Designing a minibinder for a DUF732 domain-containing protein

A tryptophan in a target loop, next to a serine and an aspartate, is the landmark of this site on a DUF732 domain-containing protein from Paracoccaceae. A largely hydrophobic helix near the target's N terminus supplies another face for the 83-residue helical binder.

Target: MILSFLKDDIMNKVVGIVAAAVVAAGGYFGAQALGLFGAKALSAEEISTVLESRAKEINDSGDLNYDSWSSLTSAVHMEKQLTVRGKSLLTADQLSGGPEGYMESRKGQAANFLCHDETMKAALAGGAKFVYQWSDANGETLGMFTATGANYCADAGY

Starting binder: SLSPEEAEFASELFKEVLRRALKSKSNKLVAAAVRIFSEYLTREIIRSILEDFLKEIPEEYSSMRFLVMNTIDQLDHVKFPND

Computed backbone of the complex, before any changes:
Amino acid sequence: MILSFLKDDIMNKVVGIVAAAVVAAGGYFGAQALGLFGAKALSAEEISTVLESRAKEINDSGDLNYDSWSSLTSAVHMEKQLTVRGKSLLTADQLSGGPEGYMESRKGQAANFLCHDETMKAALAGGAKFVYQWSDANGETLGMFTATGANYCADAGY
Amino acid sequence: SLSPEEAEFASELFKEVLRRALKSKSNKLVAAAVRIFSEYLTREIIRSILEDFLKEIPEEYSSMRFLVMNTIDQLDHVKFPND
Repeated sequence: MILSFLKDDIMNKVVGIVAAAVVAAGGYFGAQALGLFGAKALSAEEISTVLESRAKEINDSGDLNYDSWSSLTSAVHMEKQLTVRGKSLLTADQLSGGPEGYMESRKGQAANFLCHDETMKAALAGGAKFVYQWSDANGETLGMFTATGANYCADAGY
Repeated sequence: SLSPEEAEFASELFKEVLRRALKSKSNKLVAAAVRIFSEYLTREIIRSILEDFLKEIPEEYSSMRFLVMNTIDQLDHVKFPND
């Protein structure tokens, strides 16, 4: 492929995404916007408020970017539990190491998020439970995992 | 696969798109840029560029920082077209 064709192909794709660049969604709100109680275990009412706010953020987006090939699409909050559904833009055969490797990566990313956010860490300390369900681009299940317990972050190495 | 000149062009354009995404605070633009440039750049080049980009993202832009960290982690779990 000659350099001019490559430059045109790349530029066409880049022009497309720059022209479609959307005003940054305000999906930043989350638990941090509430400013709740960092180092302290949250009460059941505080956990419920935090999880409802996170569910709203995910549901209002419908496509909250998680990494470059995945997003959070919906969430259901019930008492101290948040169930989060994520979708990969890739099919299972496009995942190196298949669904198992993908789910291991997702577990690590969830721990990183939950254990570096002081409010989510406090929610875990108070008994919050996070269930993640992941599907591929075709809607086929890749797997699920649960993050819960006061020792979750210490056990994950945080 | 790209020649060295083509890879340099794609690399510099990728960096420019990321800088614009940061200025506009667009997580979607970051994600789309990574997907587009994964068709042209190696996993190693993308990782290096994203690691440098992460250093430029203000600490208060936590959602963009998590997106980039998650993307870096995911690089080993996605088949690139040239794999």

All structures here are computed, and every effect is judged from the modelled interface, not measured. Replacements are always in the binder, and each candidate is compared with the baseline, the best design so far.

Binder R35 hydrogen-bonds to the target's S68 backbone and packs against S68, W69 and L89, while binder D73 grazes target S105 and Q109. What do R35L and D73H do together?

Prediction: The modelled interface deteriorates sharply, leaving no reliable pose. Leucine cannot make arginine's side-chain hydrogen bond, a plausible cause, though D73H may contribute.

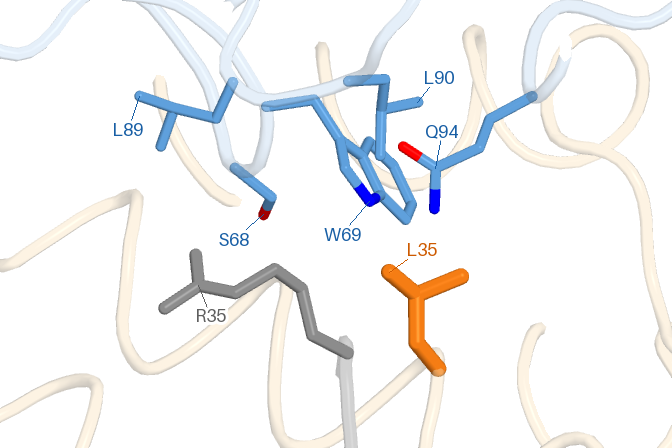
R35L beside target S68, W69 and L89, with the old side chain gray, the new one orange and target residues blue. Here and below, any dashes link polar atoms that lie close in one sampled model; the text counts only contacts that most of the models share.

Binder K28 forms a salt bridge with target D63 and a hydrogen bond to its backbone. How does K28S fare?

Prediction: Predicted binding is improved, and this becomes the baseline. Serine only brushes target N65, while binder E6 gains contact with target M1. These contacts hardly explain the gain, but exposed salt bridges often contribute little because water competes for both charges.

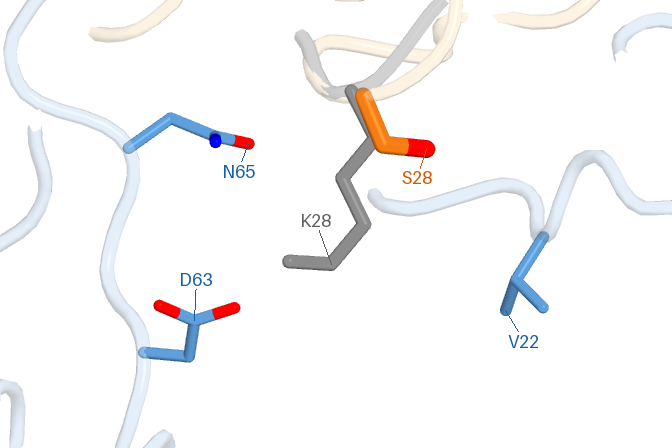
K28S with target D63 and N65.

Binder L67 rests on target N65 and D67, and binder M69 lightly touches target N112. What follows from L67Y with M69H?

Prediction: The candidate is a far poorer predicted binder, with no dependable placement. Tyrosine may crowd the target strand, but the two replacements cannot be separated.

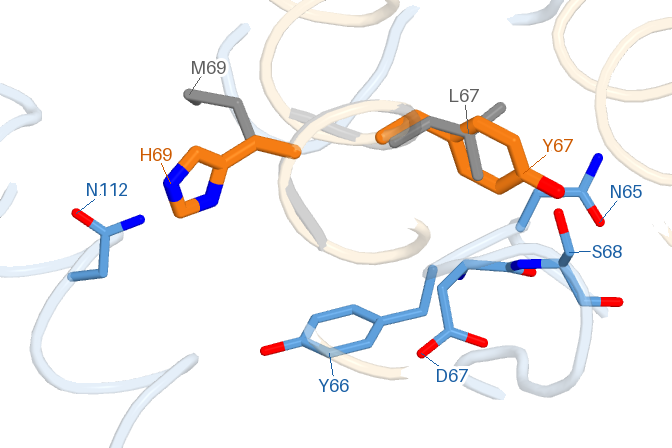
L67Y and M69H near target N65, D67 and N112.

Consider A10M, F66W, L67T and K79S. Binder A10 grazes target I10, F66 meets target F113, and L67 meets target N65 and D67. Binder K79 hydrogen-bonds to the backbones of target D93 and Q94 and lies along Q94, L95 and S96. What is the net effect?

Prediction: The predicted effect is negative. Methionine packs on target I10 and tryptophan on N112 and F113, but threonine retains only D67 and serine only its bonds to Q94. The shorter side chains may give up more than the larger ones add.

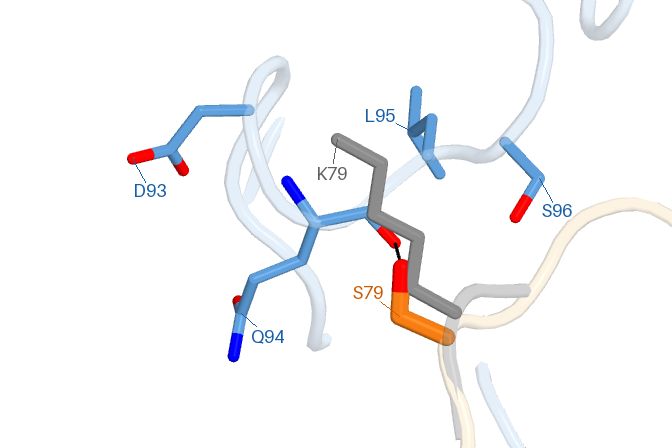
K79S beside target D93, Q94, L95 and S96.

Binder L2 leans on target L6, and binder F66 on target F113. What happens with L2H and F66I?

Prediction: Predicted binding is greatly reduced. Histidine finds no stable partner, isoleucine still meets target F113, and binder L29 loses target V18 and A21. Poorer hydrophobic packing at several places may be responsible.

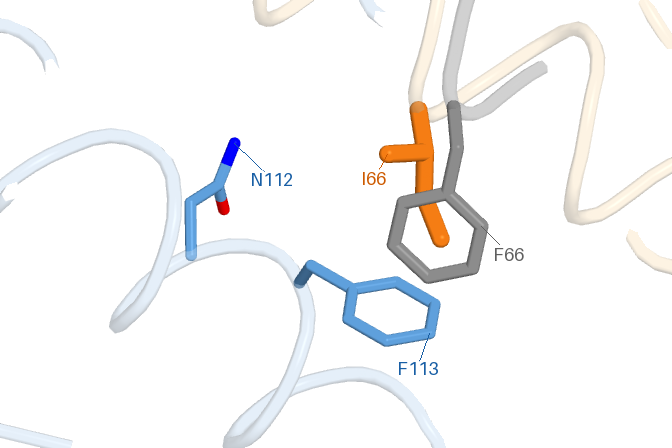
F66I with target N112 and F113.

Binder A10 skims target I10, S24 has no lasting contact, and T71 hydrogen-bonds to target S68. Binder Q74 sits among target D67, W69, Y102 and R106 and bonds to S105. How does the set A10M, S24F, T71Y and Q74Y perform?

Prediction: It is expected to hurt badly, and no trustworthy pose emerges. Two tyrosines may overfill the space around the target's tryptophan loop, although neither is tested alone.

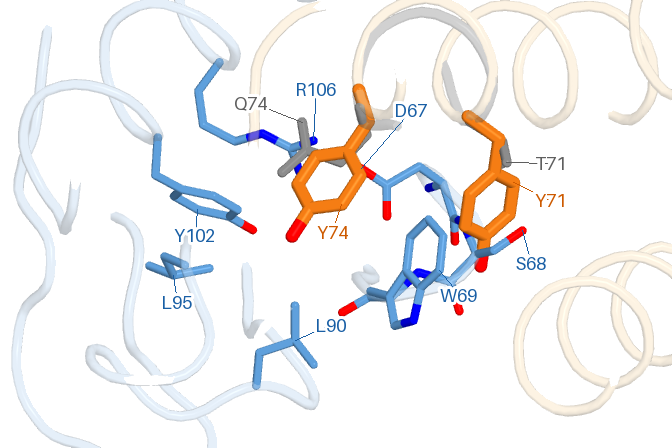
Q74Y and T71Y, overlaid on the baseline pose, near target D67, S68, W69 and Y102.

Binder K25 has no steady partner, F37 covers target I10 and V14, S38 brushes target W69, and F66 meets target F113. What comes of K25R, F37I, S38N and F66L?

Prediction: The modelled interface deteriorates. Arginine, asparagine and leucine change little locally, but isoleucine scarcely reaches target I10, which binder F9 also loses. Thinner coverage of the target helix is a likely cost.

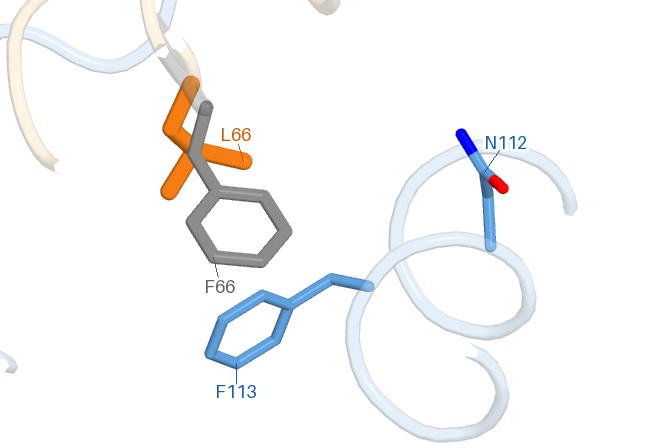
F66L next to target N112 and F113.

Binder F9 lies against target K7 and I10. Binder Q74 packs among target D67, W69, Y102 and R106, with a hydrogen bond to S105. What do F9Y and Q74M bring?

Prediction: This is a much better predicted binder and the new baseline. Both new residues keep the old packing partners, the bond to target S105 disappears, and binder L67 gains target Y66. Flexible, nonpolar methionine may suit an aromatic pocket better than an amide that must shed water, though F9Y could share the credit.

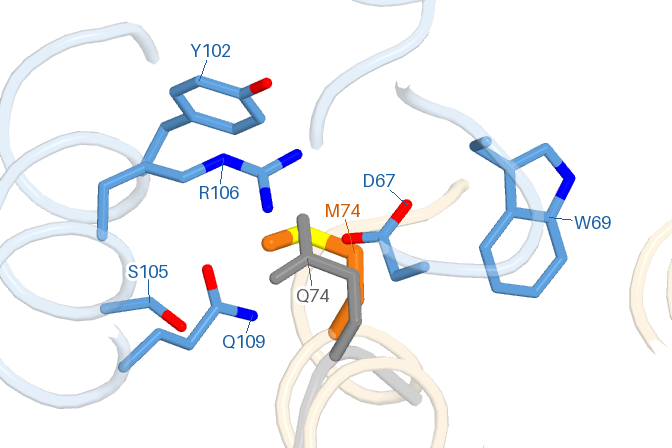
Q74M among target D67, W69, Y102, S105 and R106.

In this baseline, binder F66 contacts both target N112 and F113. What does F66M alone do?

Prediction: Predicted binding is reduced. Methionine keeps target F113 but not N112, and binder L67 loses target Y66. A flat, rigid ring probably fits this patch better than a flexible chain.

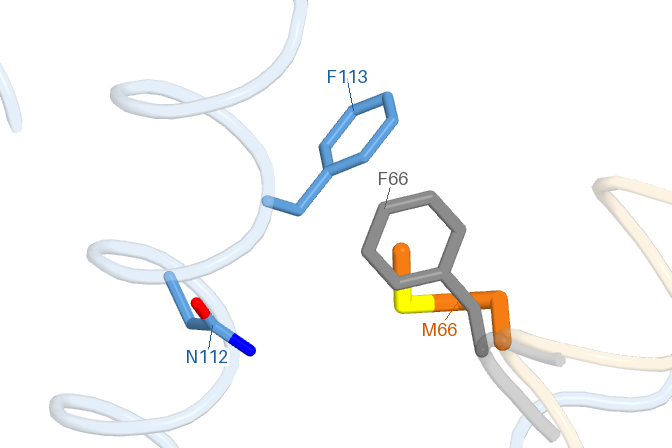
F66M beside target N112 and F113.

Binder A10 just reaches target I10, and binder I36 packs against target K13 and I17. How do A10M and I36Y affect the complex?

Prediction: Predicted binding is essentially unchanged, so the baseline stays. The pose shifts, neither new residue holds a contact, and binder S28 gains a hydrogen bond to target N65. The rearrangement may offset the lost packing.

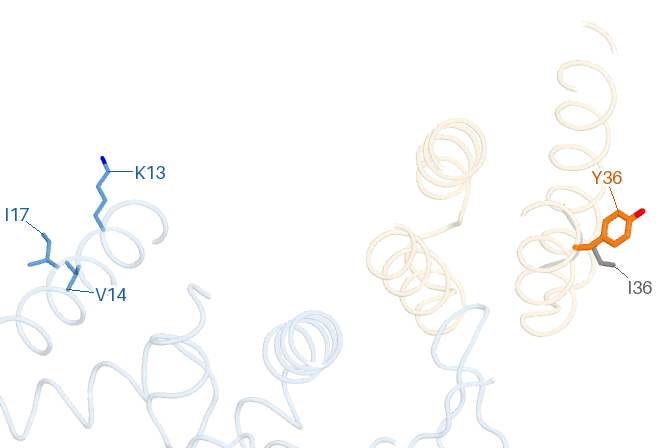
I36Y with target K13, V14 and I17.

Take A33I, Y40S, M74Y and V78M. Binder A33 grazes target I17, while Y40 packs on target L6 and I10 and hydrogen-bonds to D9 and K13. Binder M74 occupies the pocket by target W69 and Y102, and V78 meets target W69 and L90. Where does this lead?

Prediction: The predicted effect is strongly negative. The pose moves, and binder positions 33 and 40 lose touch with the target, although 74 and 78 still pack on target W69 and L90. Removing the ring and hydrogen bonds at 40 may be the largest cost.

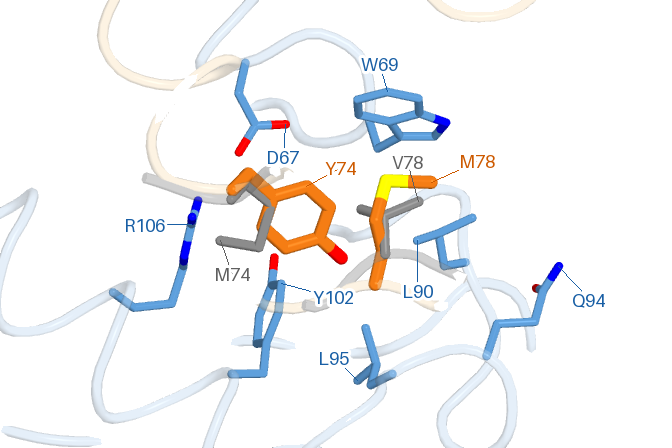
M74Y and V78M around target W69, L90 and Y102.

Binder A31 touches target S68, R35 bonds to that serine's backbone, S38 skims target W69, and M74 packs against it. What is expected of A31H, R35W, S38W and M74K?

Prediction: The candidate is a far poorer predicted binder, without a credible pose. Three bulky rings could crowd the target loop, and lysine would bring a positive charge near target R106. Either could contribute.

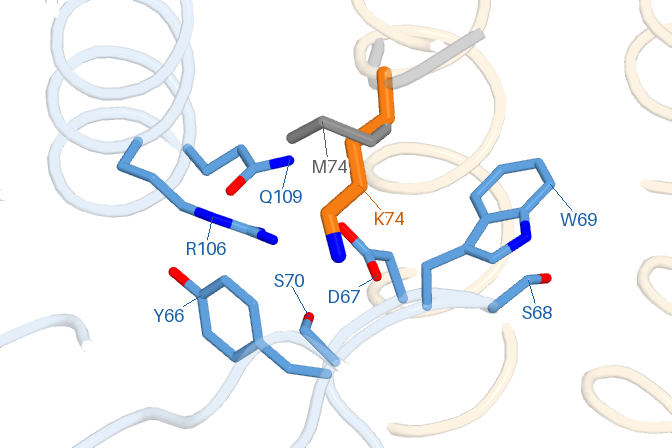
M74K, overlaid on the baseline pose, near target D67, W69 and R106.

Binder N27 and M69 make glancing contact with target N65 and N112, respectively, while binder E44 and I46 have no regular partners. What results from N27L, E44D, I46V and M69E?

Prediction: The modelled interface improves, and all four replacements enter the baseline. Leucine packs on target N65 and glutamate hydrogen-bonds to target N112, while positions 44 and 46 stay uninvolved. Binder H77 also gains a hydrogen bond to target S105. Firmer contacts at the rim may explain the gain, but no replacement is isolated.

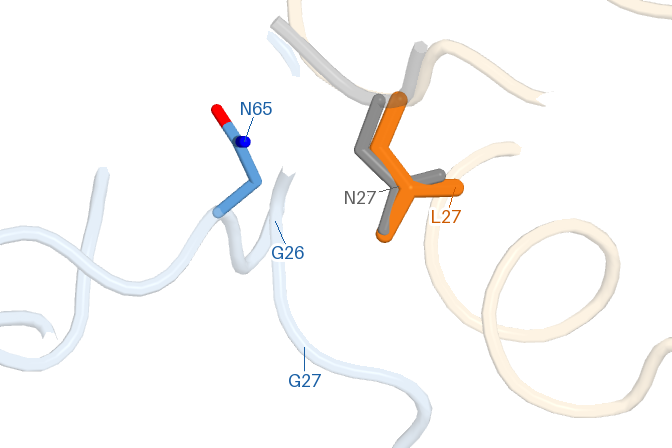
N27L near target G26, G27 and N65.

Binder T71 packs against target S68 and hydrogen-bonds to both its side chain and its backbone. What is the effect of T71Q?

Prediction: This single replacement is expected to hurt greatly, and the binder has no reliable placement. Glutamine is also polar, but probably too long to reproduce threonine's close bonding. Lack of room would also fit the earlier candidate containing T71Y.

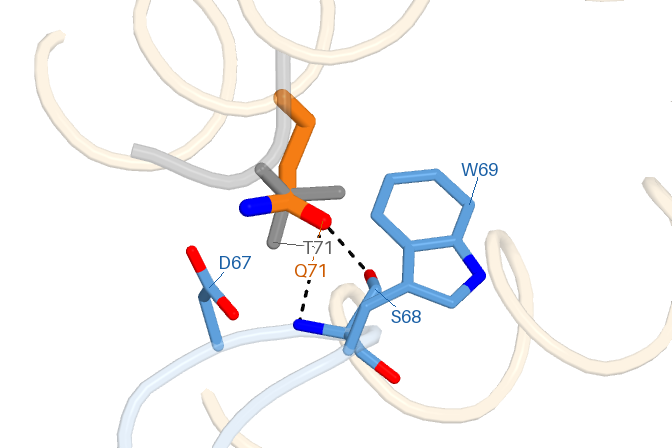
T71Q beside target D67, S68 and W69.

Binder L13 contacts target I10 and M11, A32 contacts target I17, R35 spans target S68, W69 and L89, and L67 lies along target N65, Y66 and D67. What about L13I, A32E, R35Q and L67Q?

Prediction: Predicted binding is sharply reduced. Binder positions 13 and 32 keep their partners. Glutamine at 35 retains the bond to the target's S68 backbone but loses the packing, and glutamine at 67 keeps only target D67. Arginine's long side chain may therefore matter beyond its hydrogen bond, though burying glutamate against target I17 could also be costly.

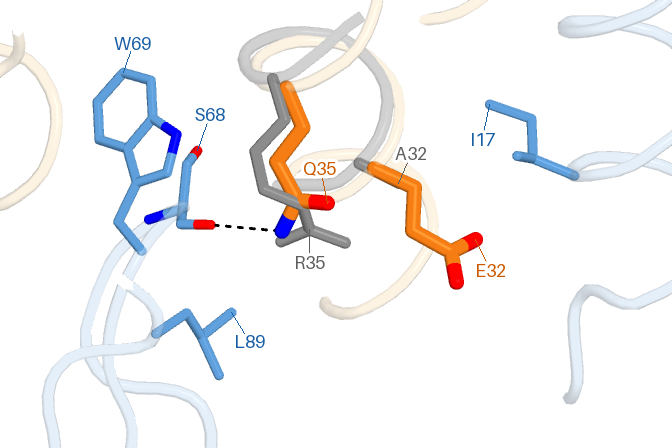
R35Q and A32E with target I17, S68, W69 and L89.

Binder L29 touches target I17, R43 has no steady contact, and V78 meets target W69 and L90. Binder N70 hydrogen-bonds to target Y66 and Q109 and packs on both and on D67. How do L29E, R43Y, N70Y and V78I turn out?

Prediction: The modelled interface deteriorates severely. Tyrosine at 70 keeps only packing on target Q109, glutamate moves to target V18, and binder R35 loses its bond to target S68. Position 43 stays free, while isoleucine retains valine's partners. Disrupted hydrogen bonding around the target's strand and loop is a likely cause.

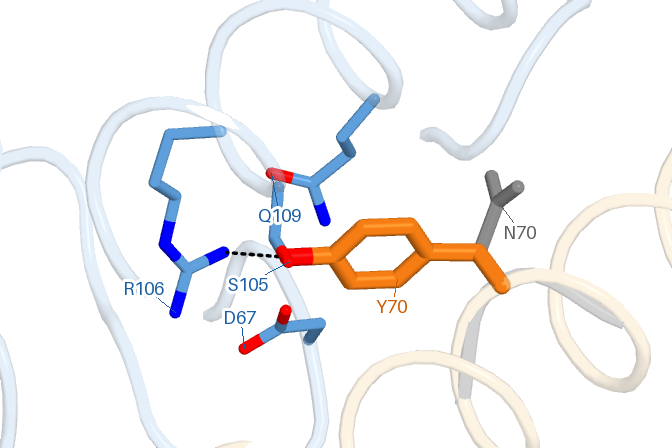
N70Y near target D67, R106 and Q109, with the old binder overlaid on the new pose.

Binder E5 contacts target L3, L27 contacts target N65, F66 covers target N112 and F113, and E69 bonds to that same N112. What do E5D, L27A, F66Y and E69M amount to?

Prediction: The predicted effect is about neutral, and the baseline stands. Aspartate loses its contact, alanine and methionine merely brush their partners, and tyrosine keeps target F113. These rim contacts appear negotiable, which cautions against crediting N27L or M69E alone for the earlier gain.

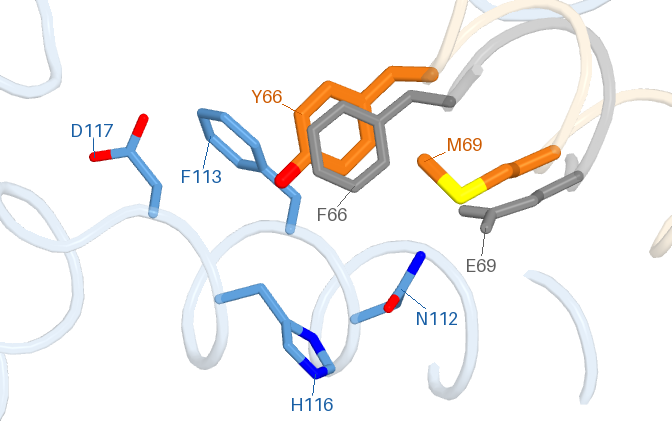
F66Y and E69M near target N112, F113 and H116.

Binder L67 follows target N65, Y66 and D67. Binder H77 packs on target G101 and Y102, hydrogen-bonds to S105, and pairs backbones with S96. What happens with L67R and H77L?

Prediction: The predicted effect is large and negative. Arginine bonds to the target's N65 backbone but loses D67, while leucine keeps target S96 and G101 but loses Y102 and S105. Binder N70 and M74 also lose target D67, suggesting a looser fit at the centre.

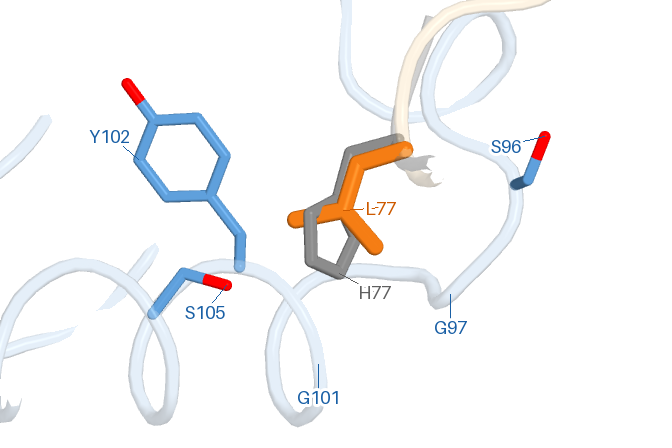
H77L beside target S96, G101, Y102 and S105.

The best design overall carries F9Y, N27L, K28S, E44D, I46V, M69E and Q74M. It is a far better predicted binder than the start, with a confidently modelled interface.

Final binder: SLSPEEAEYASELFKEVLRRALKSKSLSLVAAAVRIFSEYLTRDIVRSILEDFLKEIPEEYSSMRFLVENTIDMLDHVKFPND

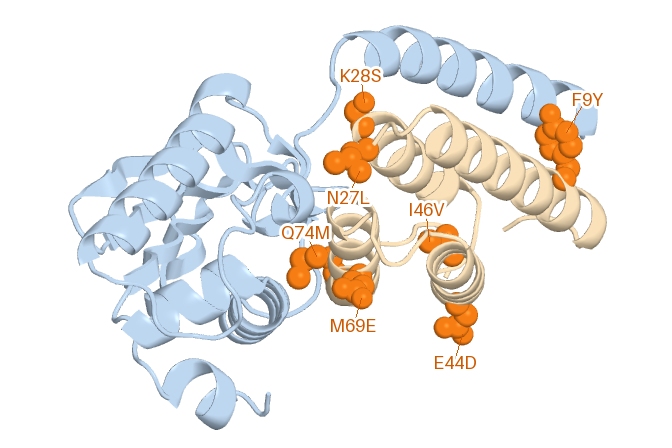
The final complex, with the target pale blue, the binder pale orange and side chains that differ from the start shown as orange spheres.

The predictions favor a close fit around target S68 and W69: a small hydroxyl-bearing threonine at binder 71, a long arginine at 35, and probably methionine at 74, with V34, L75 and V78 adding nonpolar packing. Along the neighbouring target strand they favor leucine at binder 67 and a hydrogen-bonding asparagine at 70. An aromatic ring at binder 66 appears to suit target F113, as histidine at 77 suits target Y102 and S105.

On the target's N-terminal helix, the models favor hydrophobic coverage from binder Y9, L13, F37 and Y40, the last also supplying hydrogen bonds. The salt bridge from binder 28 is dispensable. The predictions argue against lengthening binder 71, crowding the tryptophan loop with rings, or putting charges into nonpolar contacts. Only the preferences at binder 28, 66 and 71 rest on single replacements; the rest are inferred from contacts and combined changes.